The target was a YlxR domain-containing protein from Bradymonadales. Its binding site spanned several helices and neighboring loops, mixing nonpolar side chains with charged ones, and the binder was a nanobody of 113 residues. All structures and effects on binding described here were computed, not measured in a laboratory.

Target sequence: MYVEGHGLIHDLRRKAPGRGVWVHSDPNCLTAAVERGGFHRSLKQRLELPTAEALIAQVHAGARRRLEEALQVAMRARATFLGQTFVKEAMRQDTVAALIIASDAGESTRMKFASNAQRKGITVIDLWTGAELGQWARGEAFVSVVGICAGPQAERFLQHWKRLEAHIATPKT

Starting nanobody: QVQLQESGGGLVQPGGSLRLSCAASGTNARLNAMGWYRQAPGKERELVASINSDGRTKYAESVEGRFTISRDNVKNTLYLQMNSLKPEDTAMYYCRDLIRLSWGQGTQVTVSS

Co-folded model of the target and the binder:
């Protein structure tokens, strides 16, 4: 089984960049360094730590990170509508391809925007707080809703969303 | 922010059936891609069934043909119909939001004569 594997080994060094293990993507180079002794304990611990569940969680976290990056790219490209007023109007005009609702948005905001999106068949994502969305958008304190304008950035974002769902752990065969 | 609560577990004889439910509640009760996991005593937690937001399902080989995962997006409720239960199915069963990575509290299923 090939895991998307360069980042996996690197990430397993206990999630701290300073753990002192660099890893080539080439397994032969890694194996030779381990056999020479001074490196082997830390690396063996990493290679022996992952269960199937841990590997799947790491792949999932990476896919979630790529989704976040795609949103930030869309924001920098000015392909987003920010805030309730602009998003509501953009949804009315059918120019929103994906809707982000802050994970901590108030109930009335959630009900209003989620029901409208369901009616229009718009994908809803609610993975990020309003503070995170605000920080990425314009350094604002809080953004409760973001709409991604139909177009290339929305298509890329939705491709990453579909990949995140496809990376859902496959039951053991 | 999303709370998941399982129900429907219990004691059942081999060959019997149970239907588990997982109700999503809270400020963000919309179901994402969802899964049922189980954990038998002394074993690692394992995913037995998943369903994505468009209804596509996947099953562990050990339960395929016997278990059916489904969802009700109006009620925001996930289901696991378990038929032809075996003693090996004895476990704590958990639902999980696979996108938010949140867990339910679990419901015990015991298959014993």
């Amino acid at each position: 089984m090939y895991v998307e594997g360069h980042g996996l080994i690197h990430d397993l060094r206990r999630k701290a960049p300073g753990r002192g293990v660099w890893v080539h993507s080439d397994p032969n180079c890694l194996t030779a360094a381990v056999e020479r002794g001074g490196f082997h304990r830390s690396l063996k611990q990493r290679l022996e730590l992952p269960t199937a569940e841990a590997l799947i969680a790491q792949v999932h976290a990476g896919a979630r990170r790529r989704l976040e990056e795609a949103l930030q790219v869309a924001m920098r490209a000015r392909a987003t509508f920010l805030g309730q007023t602009f998003v509501k109007e953009a949804m009315r005009q059918d120019t929103v391809a994906a809707l982000i609702i802050a994970s901590d948005a108030g109930e009335s905001t959630r009900m209003k925007f989620a029901s409208n999106a369901q009616r229009k068949g718009i994908t809803v994502i609610d993975l990020w707080t309003g503070a995170e969305l605000g920080q990425w958008a314009r350094g604002e304190a809080f953004v409760s809703v973001v709409g991604i304008c139909a177009g290339p950035q929305a298509e890329r974002f939705l491709q990453h969303w579909k990949r995140l769902e496809a990376h859902i752990a496959t039951p053991k065969t | 922010q999303v709370q998941l609560q399982e129900s429907g577990g219990g004691l059942v004889q081999p060959g019997g059936s149970l239907r588990l439910s997982c109700a999503a509640s809270g400020t963000n009760a919309r179901l994402n891609a969802m899964g049922w996991y189980r954990q038998a005593p002394g074993k690692e937690r394992e995913l037995v069934a998943s369903i994505n937001s468009d209804g596509r399902t996947k099953y562990a080989e050990s339960v395929e043909g016997r278990f059916t995962i489904s969802r009700d997006n109006v009620k925001n409720t996930l289901y696991l119909q378990m038929n032809s239960l075996k003693p090996e199915d004895t476990a704590m069963y958990y639902c999980r939001d696979l996108i938010r990575l949140s867990w339910g509290q679990g419901t015990q299923v015991t298959v014993s004569s």

Numbering runs sequentially along each chain rather than following an antibody scheme. All three of the nanobody's binding loops, CDR1, CDR2 and CDR3, met the target in the starting model.

## R100N

With R100N, predicted target binding was about the same. In CDR3, R100 had formed a salt bridge with target D126, whereas asparagine only brushed target R64 and L127. The binder's R30 took over the bridge, which may have offset the loss, although it also came near the like-charged target R110. The starting sequence remained the working design.

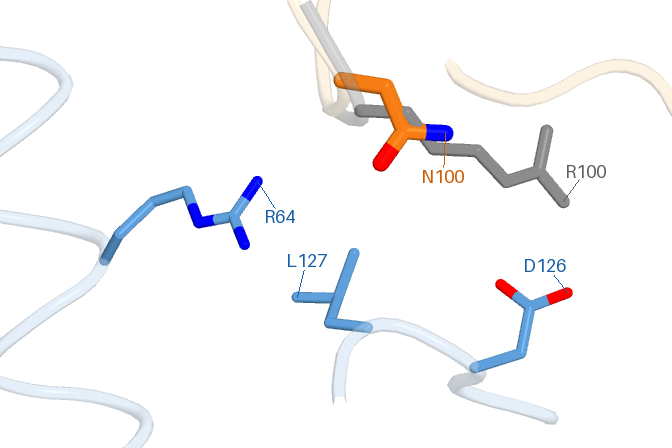
R100N, with the old side chain in gray, the new one in orange, and target R64, D126 and L127 in blue. Here and below, any dashes link polar atoms that lie close in one sampled model; the description keeps to bonds found in a majority of the models.

## I99T

The I99T variant was predicted to bind less avidly than the working design and was dropped. In CDR3, I99 had nestled against target L127, W161, L164 and E165. Threonine is smaller and polar, probably a poor match for that largely greasy patch, and the variant could not be placed reliably.

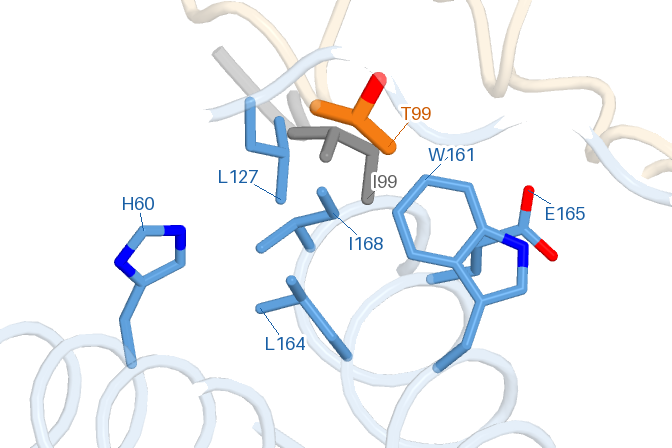
I99T amid target H60, L127, W161, L164, E165 and I168.

## S53T

The predicted outcome of S53T was an improvement, and it entered the working design. In CDR2, serine had hydrogen-bonded to target E165 through both backbone and side chain, while threonine only grazed it. These contacts did not explain the gain, though threonine's branched side chain may have steadied the loop.

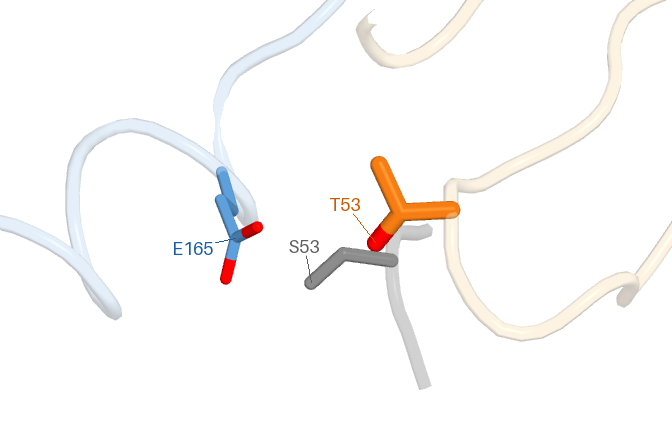
S53T beside target E165.

## T27D+N28Y+I99N

Next came T27D+N28Y+I99N, a large regression in modelled binding. In CDR1, T27 had hydrogen-bonded to target S103 and R110, and N28 had leaned on target R110 and D126. I99 had occupied its nonpolar patch. No dependable complex emerged. Polar asparagine at 99 was a plausible culprit, but the three effects could not be separated.

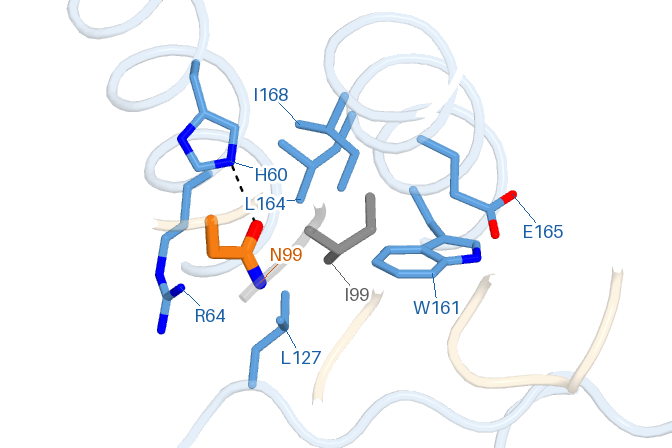
I99N with nearby target residues, including L127, W161, L164 and I168.

## I99M

With I99M, predicted binding diminished. Methionine kept isoleucine's contacts with target L127, W161, L164 and E165 but lost I168, and its backbone hydrogen bond moved from target H60 to R64. New hydrogen bonds elsewhere did not compensate. Since methionine is also nonpolar, shape seemed to matter here as well as greasiness.

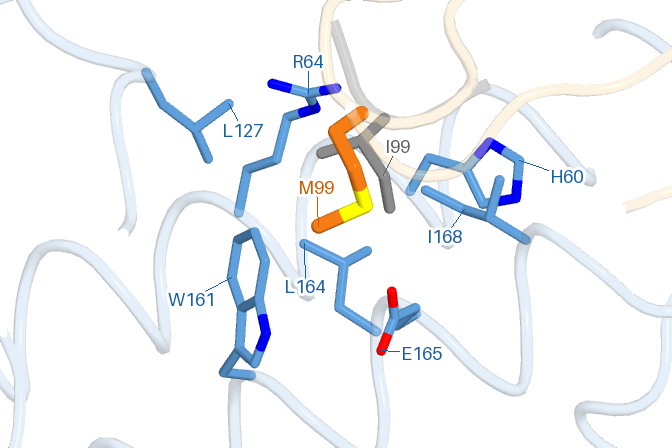
I99M among target H60, R64, L127, W161, L164, E165 and I168.

## I99V

The I99V variant was expected to bind far less avidly. Valine is just one carbon smaller than isoleucine, yet the binder's position became uncertain. It may have been too short to span the target patch from L127 to I168, and the working design kept I99.

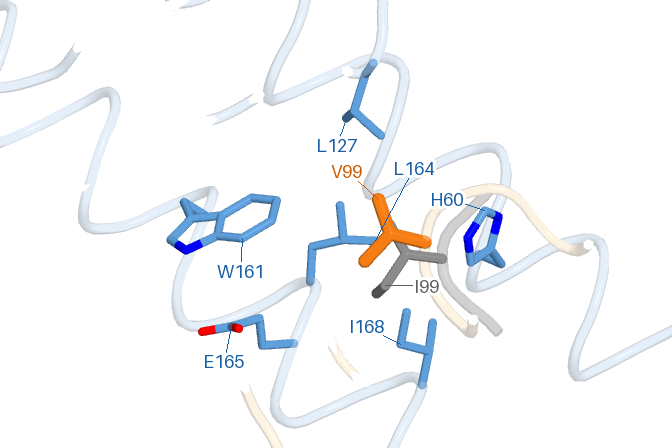
I99V facing target H60, L127, W161, L164, E165 and I168.

## G26M

The computed effect of G26M on target engagement was a gain, and it was carried forward. Neither glycine nor methionine at this CDR1 position made a consistent target contact, and neighboring T27 lost its backbone hydrogen bond to target R110. The contacts left the gain unexplained, although replacing a flexible glycine can change a loop's preferred shape.

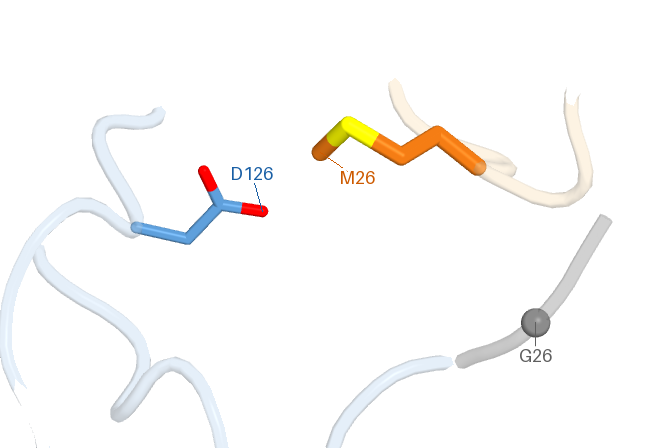
G26M and target D126, with the old binder laid onto the new pose.

## T53Y

Against the working design, T53Y was a large predicted step back. Where threonine had only skimmed target E165, tyrosine pressed against it and formed a hydrogen bond. Elsewhere, the binder's I99 gained target I168 but lost W161. Accommodating the bulky ring may have disturbed the wider fit, at a cost the added contacts could not repay.

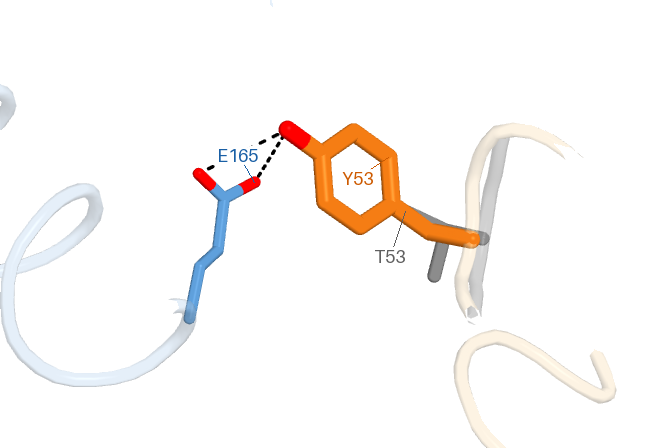
T53Y near target E165, with the old binder superimposed on the new pose.

## T53N

With T53N, modelled binding weakened. Asparagine turned threonine's light touch on target E165 into a hydrogen bond. Serine, tyrosine and asparagine had now all bonded to that glutamate and all trailed threonine, suggesting that a compact, branched shape mattered more than the bond. T53 stayed.

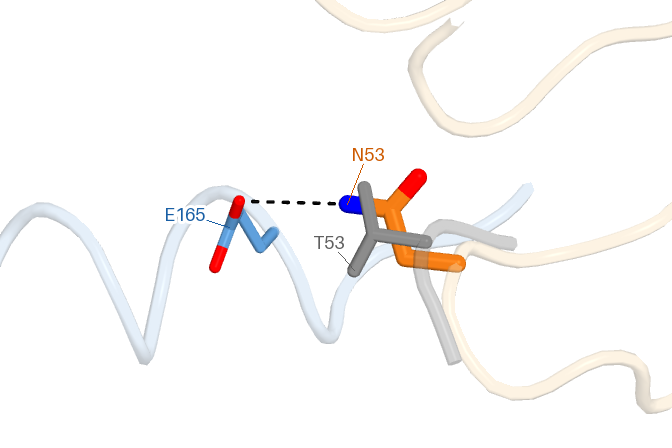
T53N next to target E165.

## L98R

The L98R variant was predicted to hold the target far less tightly. In CDR3, leucine had rested against target I168, pairing two nonpolar side chains. With arginine, no trustworthy arrangement was found, perhaps because a long, charged side chain is costly to bury against such a surface.

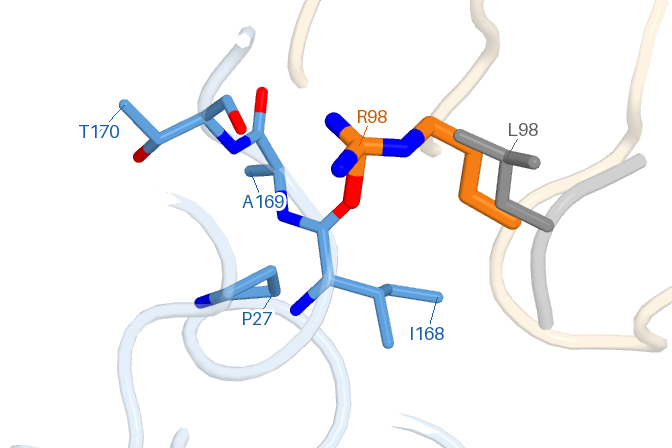
L98R with target P27, I168, A169 and T170.

## N28G

The outcome of N28G was better predicted engagement, and it joined S53T and G26M in the working design. By this stage N28 made only glancing contact with target A114, and glycine lightly touched target R110, M111 and A114. No strong new contact explained the gain. Removing the side chain may have let CDR1 settle more comfortably against this helix.

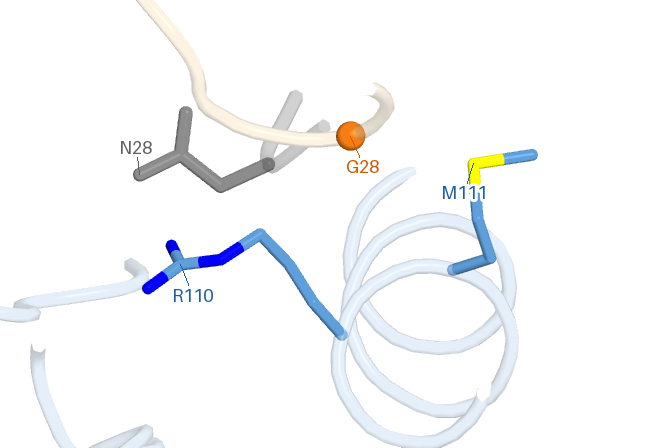
N28G beside target R110 and M111, with the old binder overlaid on the new pose.

## T27F+T57H+K58I

Together, T27F+T57H+K58I improved on the working design's predicted binding, and all three were kept. Phenylalanine gave up threonine's hydrogen bond to target E107 but stayed against M111, a suitable partner for an aromatic ring. In CDR2, H57 brushed target T170, where threonine had made no steady contact, and I58 kept lysine's contact with T170 but lost P171.

The binder also shifted. Its framework residue L47 left the target's A169 to P171 stretch, while its S50 and N52 gained hydrogen bonds to the backbone of target A169 and A166, respectively. No single replacement could be given the credit.

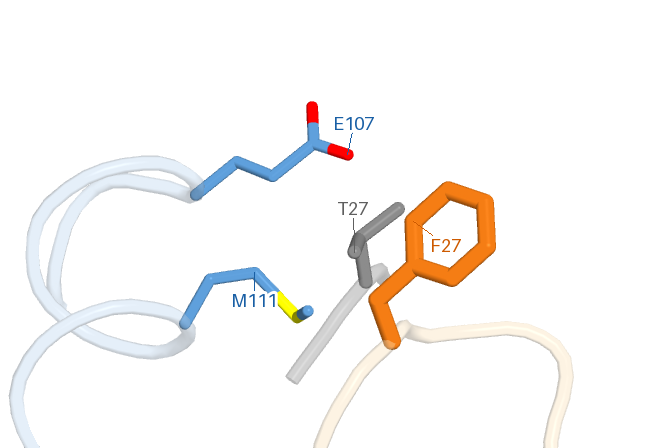
T27F alongside target E107 and M111.

## I99E

With I99E, predicted binding fell sharply. Isoleucine had been packed against target L127, W161, L164, E165 and I168, and the variant had no reliable placement. Glutamate would bring a negative charge into mostly nonpolar surroundings and close to another glutamate, both probably unfavorable.

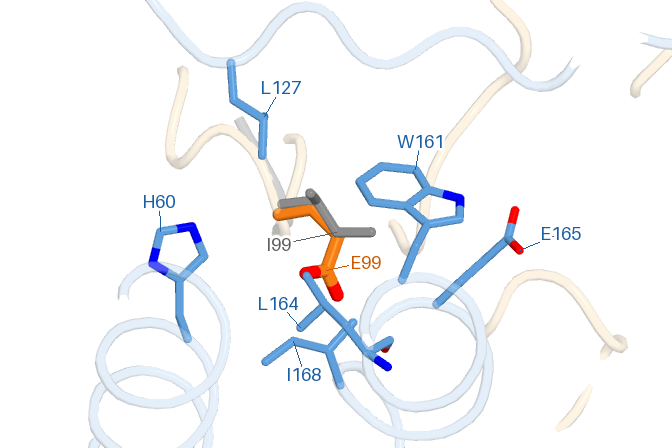
I99E laid onto the earlier design's pose, with target H60, L127, W161, L164, E165 and I168.

## I58N

The I58N variant was expected to bind less well. Isoleucine had sat against target T170, while asparagine only skimmed the loop from I168 to P171. The binder moved, restoring some L47 contacts but breaking the hydrogen bonds from its N52 to the backbone of target A166 and A169. Isoleucine, which was retained, may have helped align CDR2 for those bonds.

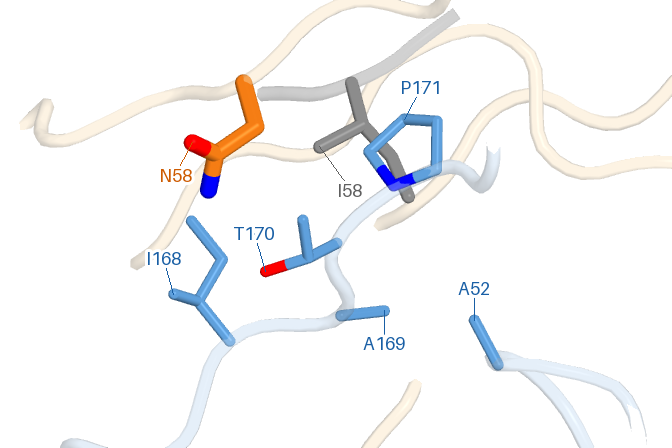
I58N with target A52, I168, A169, T170 and P171.

## T53H+I58T+R100Y

The computed result of T53H+I58T+R100Y was a large loss of engagement. H53 lost threonine's contact with target E165, and T58 stayed against target T170. Y100 traded the salt bridge with target D126 for a hydrogen bond and contact with D126 and L127, while neighboring I99 lost target L127 and I168. That loosening may have contributed, but no one replacement could be blamed.

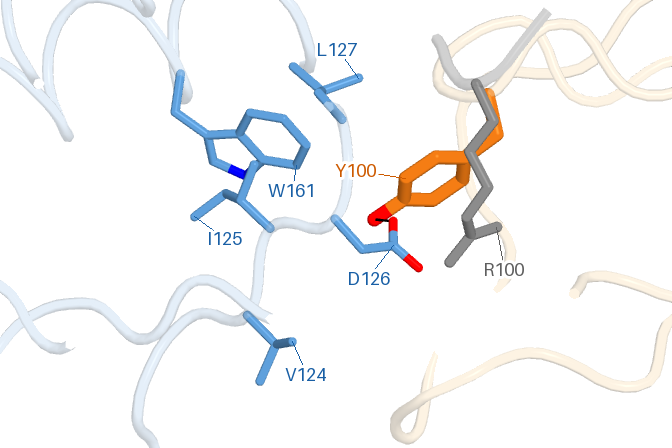
R100Y near target V124, I125, D126, L127 and W161.

## N32Y

Compared with the working design, N32Y was a large predicted regression. In CDR1, asparagine had just reached target W161. Tyrosine lay against it and hydrogen-bonded to target V124 and D126. Over in CDR2, however, N52 lost hydrogen bonds to target A169 and T170, and R56 lost one to target A166. The larger ring may have gained its contacts at CDR2's expense.

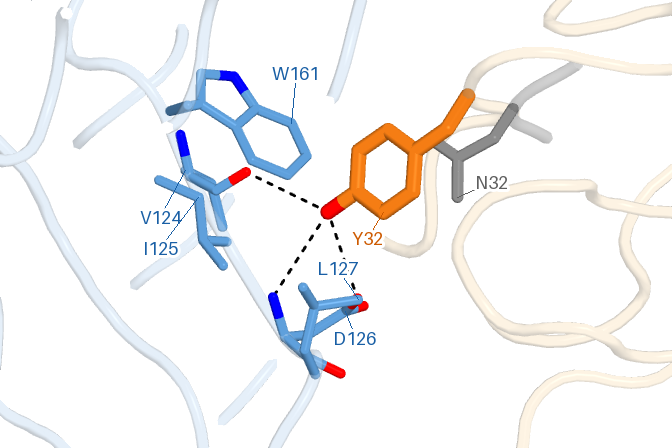
N32Y beside target V124, I125, D126, L127 and W161.

## What this target wants

The best design was G26M+T27F+N28G+S53T+T57H+K58I. It was predicted to bind far better than the starting nanobody, and its interface was modelled with confidence.

Final sequence: QVQLQESGGGLVQPGGSLRLSCAASMFGARLNAMGWYRQAPGKERELVASINTDGRHIYAESVEGRFTISRDNVKNTLYLQMNSLKPEDTAMYYCRDLIRLSWGQGTQVTVSS

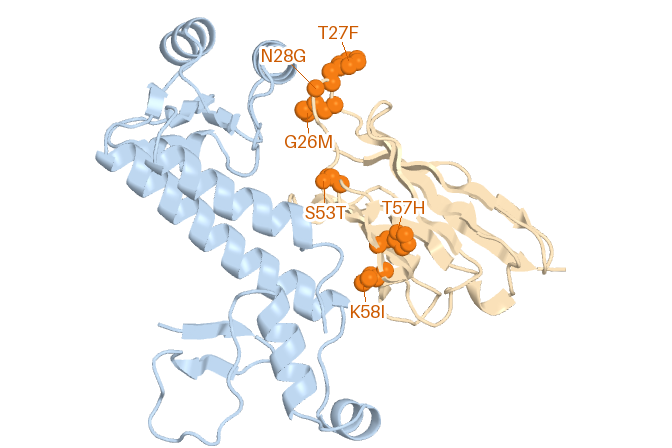
The final complex, with the target in pale blue, the binder in pale orange and the replaced side chains as orange spheres.

Above all, the predictions favored a nonpolar anchor in CDR3, with I99 against target L127, W161, L164 and I168, and L98 against target I56, I168 and A169. Beside them, the salt bridge from R100 to target D126 appeared dispensable when the binder's R30 could take over.

In CDR2, they favored compact threonine at 53 beside target E165 and isoleucine over asparagine at 58, with S50, N52 and R56 hydrogen-bonding to the target backbone at A166 and A169. In CDR1, they favored methionine at 26, which ended up against target R110, and glycine at 28. Phenylalanine at 27, against target M111, was supported only as part of a combination.

The predictions argued against charge at 98 or 99, against smaller, polar or more flexible side chains at 99, and against tyrosine at 32 or 53, where new local contacts came with losses elsewhere in the interface.